Researcher: The target is a pyocin immunity protein from Vibrio: MDSSNVIIQIDKQKYDNFIKENLSNENYKIYEDSLNYRKISVSDDDLIFEFNRKSNLLFSVEINDLSGKIFIPSEPFNNVMNRSQVQSFFGDPINSLPPRKALGIQTGWIEQYSWSDEQNLSVLIYHTYESEVIDGLIFMPASKVSWGEER

The starting minibinder is: MKEEILEIKEDLKAFKKEHPGVSLWFFFRRHSRAFRKLGPKRMLLPLAIVERAYEETGSSDPEVIVKAALEALE

Here is the predicted structure of the unmutated complex.
Amino acid sequence: MDSSNVIIQIDKQKYDNFIKENLSNENYKIYEDSLNYRKISVSDDDLIFEFNRKSNLLFSVEINDLSGKIFIPSEPFNNVMNRSQVQSFFGDPINSLPPRKALGIQTGWIEQYSWSDEQNLSVLIYHTYESEVIDGLIFMPASKVSWGEER
Amino acid sequence: MKEEILEIKEDLKAFKKEHPGVSLWFFFRRHSRAFRKLGPKRMLLPLAIVERAYEETGSSDPEVIVKAALEALE
């Protein structure tokens, strides 16, 4: 599966067509405990698709394996990039959330970068806590990345 | 299920104290991913219930959110 072809489908492709066109020959599972989104997992969460339950549109593409089992187009990500190398490529992040211990689980940085101005997409990059290498990539509409509570 | 939701309540309070003004959307995204990758996966459903209550109430107050989440179990 070519991730660049799937990423451009965000906010455009409906669930049934997405499954037929992209996952008809794949073993996938549906998260039974995902009440707010329709989540599809491929290869034990190496790739996760989320669909808005109201619109049925693809909302996000999450890539958790950068080792080459799932094709990531030649730009720019690989499984050894650390946070400093990501910032050298993208510049300063739009916004960041520092590491936090979440109910006993230590998490690393989460940082937002612009992915496509034309498609209004961002990529959220999750880093491991200790080595800060890329732990996951989430592509989604930039307007849906909500950093602030204005109320 | 109650116990898990109450643990999430305390962490919601901690998150708001640590990151005032940051959306709870990130709280739920970070925890959901953390529980999926590192466990315990038994927390995923309680977290989703609290997140739905967050969305339905429109509140950022952990007491309001969790009260609604617990009422939804009944």

Where do they meet?

Modeller: The binder's second helix lies across the target's strands, between a loop spanning target L97 to I105 and a stretch around target W147. The first helix meets that loop, and the third reaches target L35 and N36. All structures and outcomes here are computed predictions for the interface, not measurements. Each candidate is compared with the template, the best design so far.

Researcher: Is the V22I, F26W, K41F candidate predicted to bind more tightly than the starting template?

Modeller: Yes, more tightly. W26 keeps the phenylalanine's contacts with target L97, V145 and W147, adds I110 and L124, and hydrogen-bonds to the S146 backbone. The larger ring plausibly fills this hydrophobic patch better, though the mutations arrive together. I22 still only grazes the target, and F41 has no steady contact. All three enter the template.

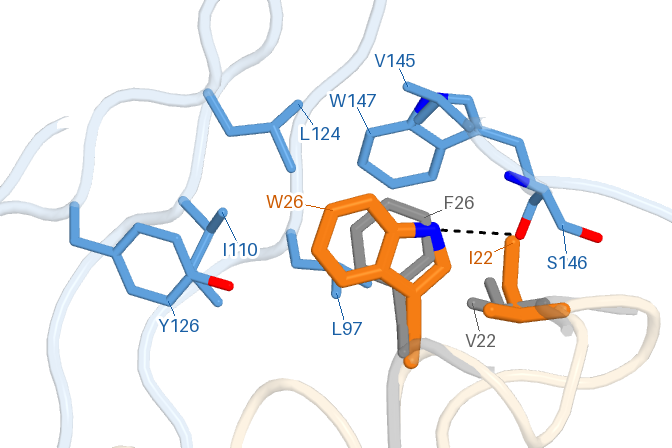
F26W and V22I near target L97, I110, L124 and W147, with old side chains gray, new ones orange and target residues blue. In every panel, a dashed line is a polar contact in that particular model; the discussion ignores those that don't recur across predictions.

Researcher: Are E7R, F27R, R29N and R33V tolerated without loss of affinity?

Modeller: No, predicted affinity falls sharply. Binder R29 loses its salt bridge to target E50, and R33 its bridges to E62 and D135. Their replacements touch target Y126 but cannot pair with acids. R27 also puts positive charge near target R100, while position 7 stays marginal.

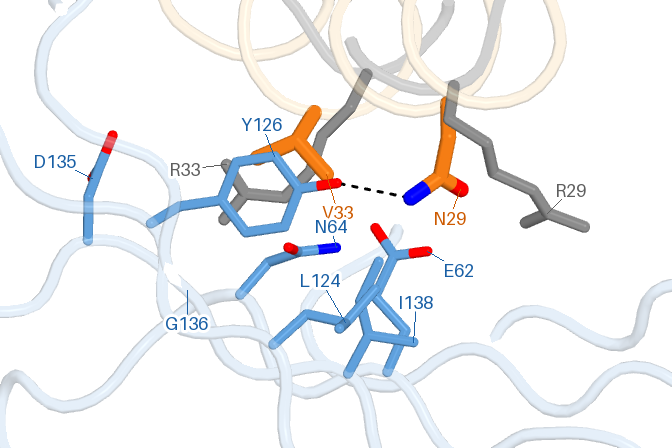
R33V and R29N with target E62, N64, Y126 and D135.

Researcher: I'm weighing an order for I22M, H31R, L38F. Better or worse than the template?

Modeller: Worse; modelled binding drops. Binder H31 hydrogen-bonds to target R100 and rests against A102, whereas arginine sets like charges side by side, a likely cost. M22 sits more snugly against target L97 and W147, and F38 keeps the leucine's contact with I105.

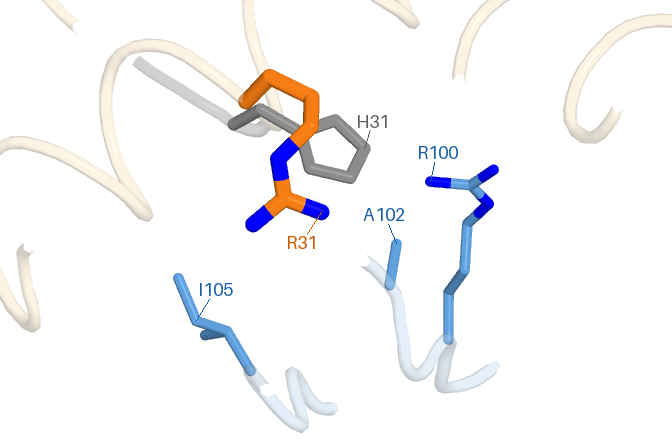
H31R with target R100, A102 and I105.

Researcher: Where does F15I with R36H stand?

Modeller: Behind the template in predicted binding. Binder R36 lies against target Y31 and I48 and pairs with E62, despite nearby K39. The shorter, mostly neutral histidine gives up that packing and salt bridge, which may explain the drop. I15 still contacts target R100.

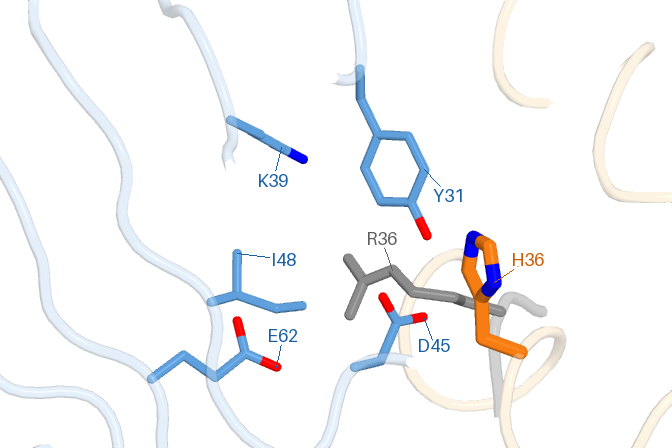
R36H with target Y31, K39, I48 and E62.

Researcher: What would you expect R30H and A48V to do to binding?

Modeller: Probably weaken it. Binder R30 hydrogen-bonds to target T107 and the backbone of P98 and G108. Histidine keeps the T107 bond but loses those to the backbone, presumably for lack of reach. V48 makes firmer contact with target D33.

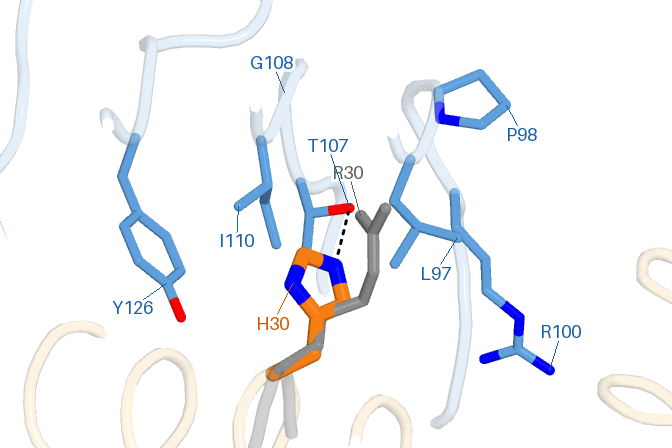
R30H with target P98, T107, G108 and I110.

Researcher: Does S23L, R30V, S32W, L38F bind more tightly?

Modeller: No, predicted binding is weaker. V30 touches target I110 but has none of the arginine's hydrogen bonds, and L23 loses the serine's backbone pairing with target W147. F38 loosens against target I105. W32 gains contact with target Y31, K39 and I48, without rescuing the combination.

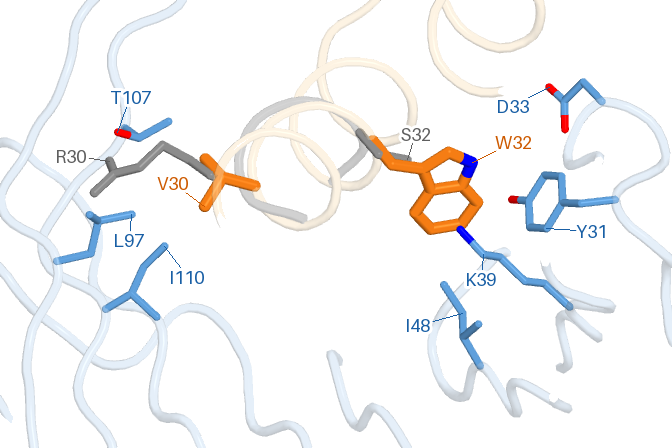
R30V and S32W with target Y31, K39, I48, T107 and I110.

Researcher: Does affinity survive E18K, R29G, K37M and E56Y?

Modeller: No, the predicted loss is large, and the binder shifts position. The salt bridges from binder E18 to target R100, R29 to E50, and K37 to D135 all vanish. Glycine may also destabilize the helix. Position 56 has no steady contact either way.

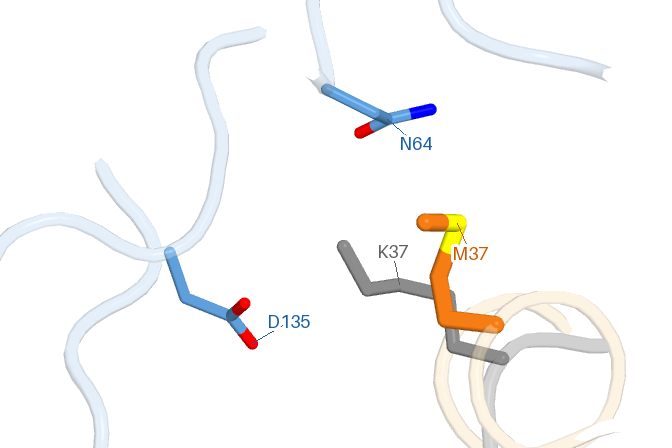
K37M with target N64 and D135.

Researcher: Would W26F, H31Y, F35L be a better or worse order?

Modeller: Neither; predicted binding is about the same. F26 gives up target I110, L124 and the S146 hydrogen bond. Y31 on the binder spreads across target A102, L103, I105 and T107, hydrogen-bonding to T107 and the R100 backbone. L35 on the binder only brushes target L103 and I105. Gains and losses may cancel, and the template stays.

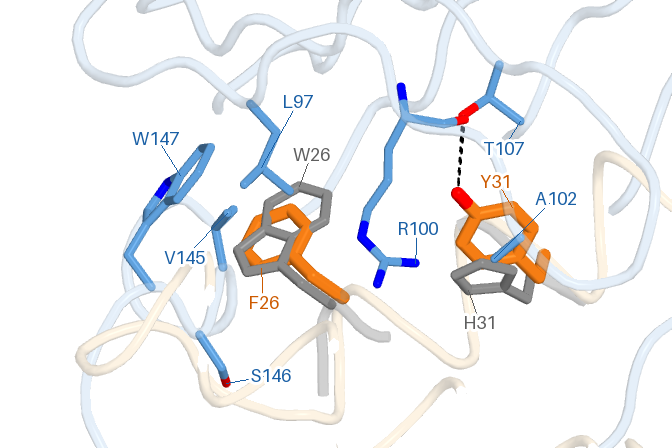
W26F and H31Y with target L97, R100, A102, T107 and W147.

Researcher: How does G21A with F35L compare?

Modeller: Level with the template, as modelled. A21 loses the glycine's backbone hydrogen bond to target E149. The leucine keeps the phenylalanine's contact with target L103 and adds I105, so a smaller hydrophobic side chain seems adequate there.

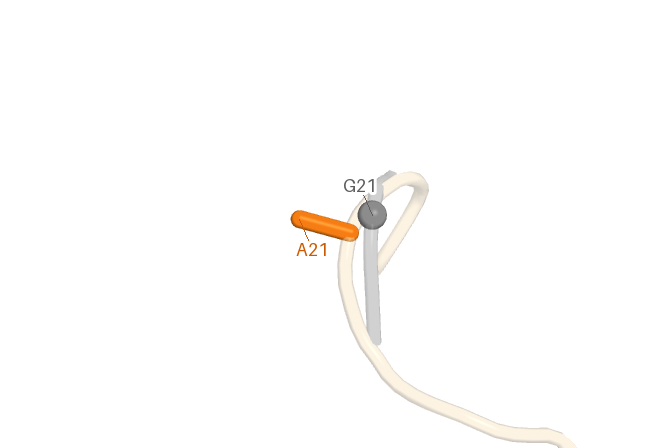
G21A, with no target residue close enough to be drawn.

Researcher: What should W25K and P40L do?

Modeller: Probably weaken binding. Binder W25 rests against target M140, V145 and S146, while lysine merely skims K144 and S146. Trading a broad ring for a flexible charge likely leaves that surface poorly covered. L40 keeps the proline's contact with target I105.

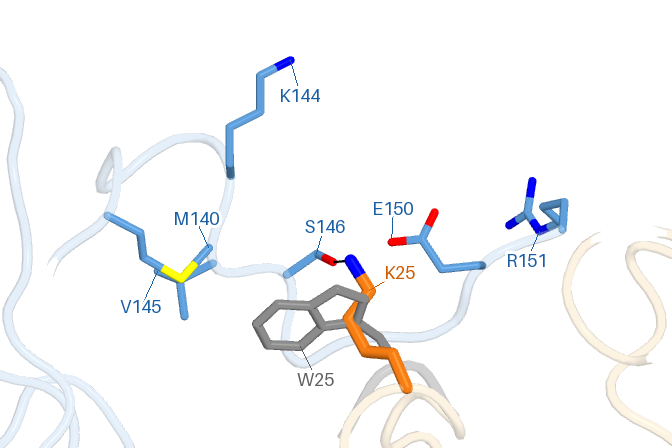
W25K with target M140, K144, V145 and S146.

Researcher: Does G21A with E55L tighten binding?

Modeller: No, predicted binding is essentially unchanged. Here A21 keeps the backbone bond to target E149, and L55 lies against target N36 as the glutamate does, suggesting that contact needs no charge.

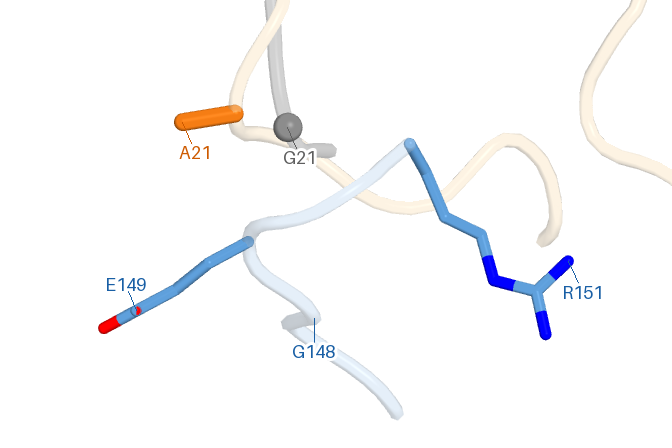
G21A with target G148, E149 and R151.

Researcher: Are D11N, E18Q, F35L and M43S tolerated?

Modeller: No, predicted affinity is lost. Binder D11 and E18 both form salt bridges with target R100. Their amide replacements still make hydrogen bonds there but offer no opposite charge, a plausible cost. S43 also drops the methionine's contact with target L103, and the leucine at 35 touches I105 instead of L103.

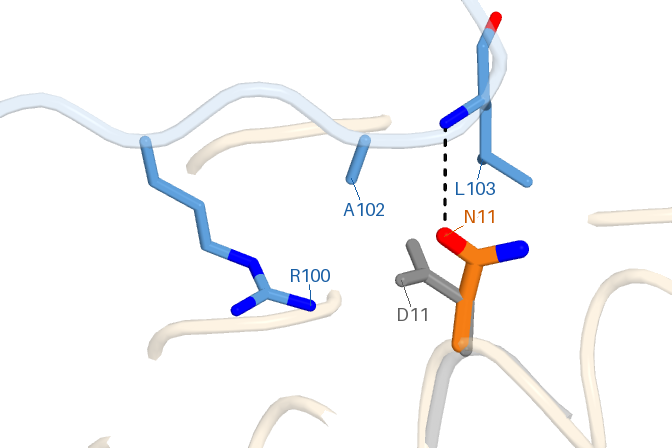
D11N with target R100, A102 and L103.

Researcher: Is A14V with G21A better or worse to order?

Modeller: About the same in predicted binding. Position 14 only grazes target R100 with either side chain. A21 loses the bond to target E149, so that bond appears dispensable.

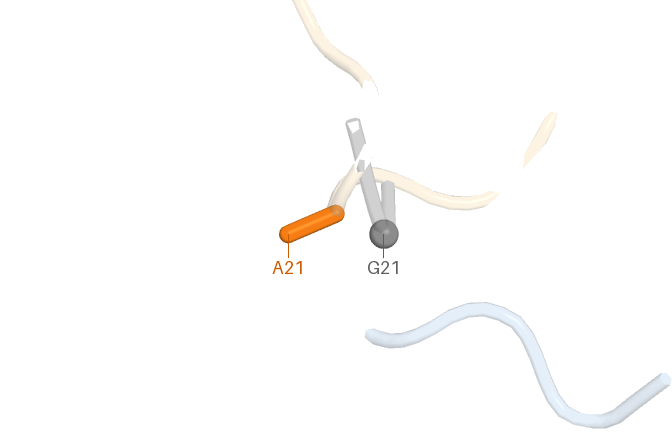
G21A, without any target residue near enough to show.

Researcher: Where does E18D with P40K stand?

Modeller: Ahead of the template in predicted binding. D18 keeps the salt bridge to target R100, and K40 touches I105 as proline does. Nearby, binder H19 gains contact with target L97 and A34 with I105, while H31 loses R100. The contacts don't clearly explain the gain. Both mutations are carried forward.

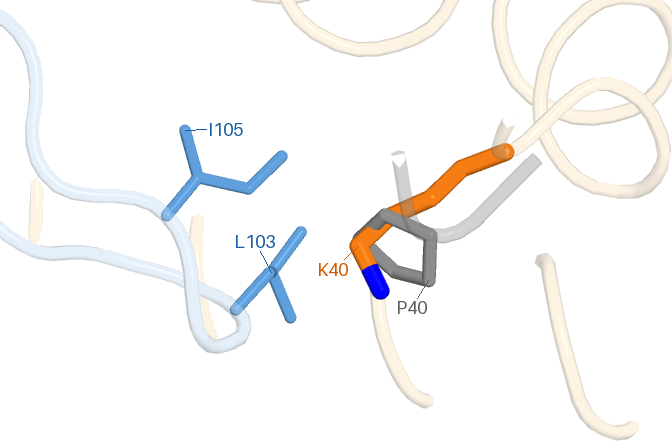
P40K with target L103 and I105.

Researcher: What do you expect from D11E, H31F, F35L and L38A?

Modeller: Probably stronger binding. In this template, binder H31 contacts just target L103; phenylalanine covers R100, A102, L103 and T107, plausibly suiting this largely nonpolar loop. E11 rests against target A102 and L103 and loses the R100 salt bridge, though binder D18 retains its own. The leucine at 35 keeps target L103 and I105, while A38 pulls back from I105. No mutation can be credited alone, and all four join the template.

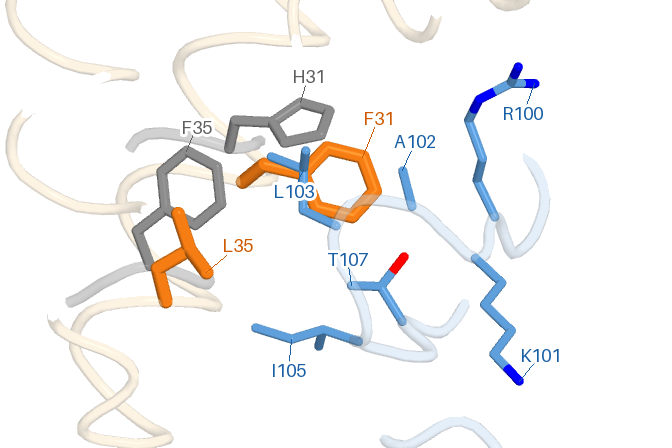
H31F and F35L with target R100, A102, L103, I105 and T107.

Researcher: Does D18N, L24Y, L47A, E55F bind more tightly?

Modeller: No, modelled binding is weaker. N18 still touches target R100, but the binder's remaining salt bridge to it is gone, a likely penalty. Y24 loses a backbone hydrogen bond to target E149. F55 keeps contact with target N36, and position 47 has no steady target contact before or after.

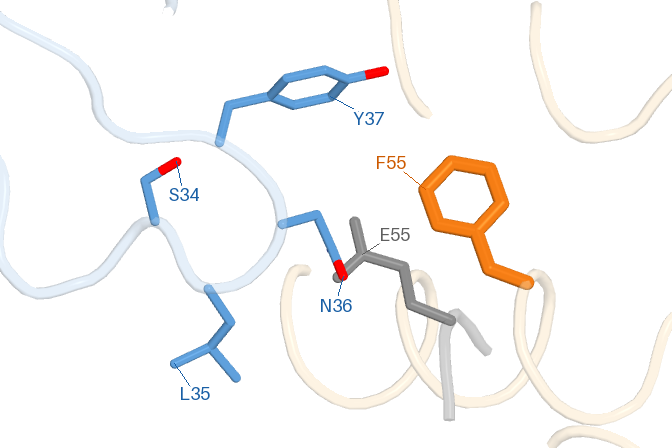
E55F with target S34, L35, N36 and Y37.

Researcher: Can the binder take F15A, D18A, W25K and W26A without losing affinity?

Modeller: No, predicted affinity drops steeply. A15 and A18 hardly reach target R100, and A26 keeps only W147 from the tryptophan's broad patch. K25 finds a salt bridge with target E150 but leaves M140 and V145. Losing so much aromatic packing, along with the R100 salt bridge, probably outweighs that new pair.

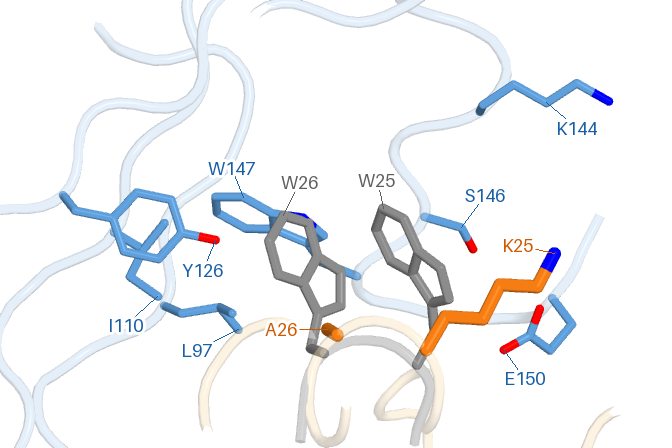
W26A and W25K with target L97, I110, S146, W147 and E150.

Researcher: Which design comes out best overall?

Modeller: The template carrying D11E, E18D, V22I, F26W, H31F, F35L, L38A, P40K and K41F. It is predicted to bind far better than the start, with a confidently modelled interface.

Its sequence is: MKEEILEIKEELKAFKKDHPGISLWWFFRRFSRALRKAGKFRMLLPLAIVERAYEETGSSDPEVIVKAALEALE

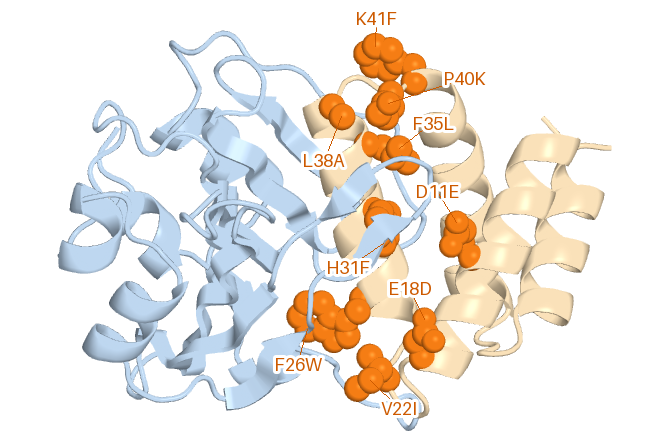
The whole final complex, with the target pale blue, the binder pale orange and side chains that differ from the start as orange spheres.

Researcher: What does this target want from a binder?

Modeller: The predictions favor a second helix combining aromatic packing with basic side chains, although grouped mutations make each position's role an inference. They favor tryptophan at binder 25 against target M140 and V145, and a large aromatic at 26, with tryptophan reaching furthest across target L97, I110 and L124. Against the target's A102 to I105 segment, they favor an aromatic at 31, with leucine or phenylalanine at 35.

They also favor keeping binder R29, R33, R36 and K37 opposite target E50, E62 and D135, binder R30 for hydrogen bonds to the target's loop backbone, and an acid at 18 facing target R100. Binder positions 14, 21 and 55 look more forgiving. The changes to avoid are adding positive charge beside target R100, neutralizing the acid at 18, shortening those basic side chains, and replacing the tryptophans with small or charged residues.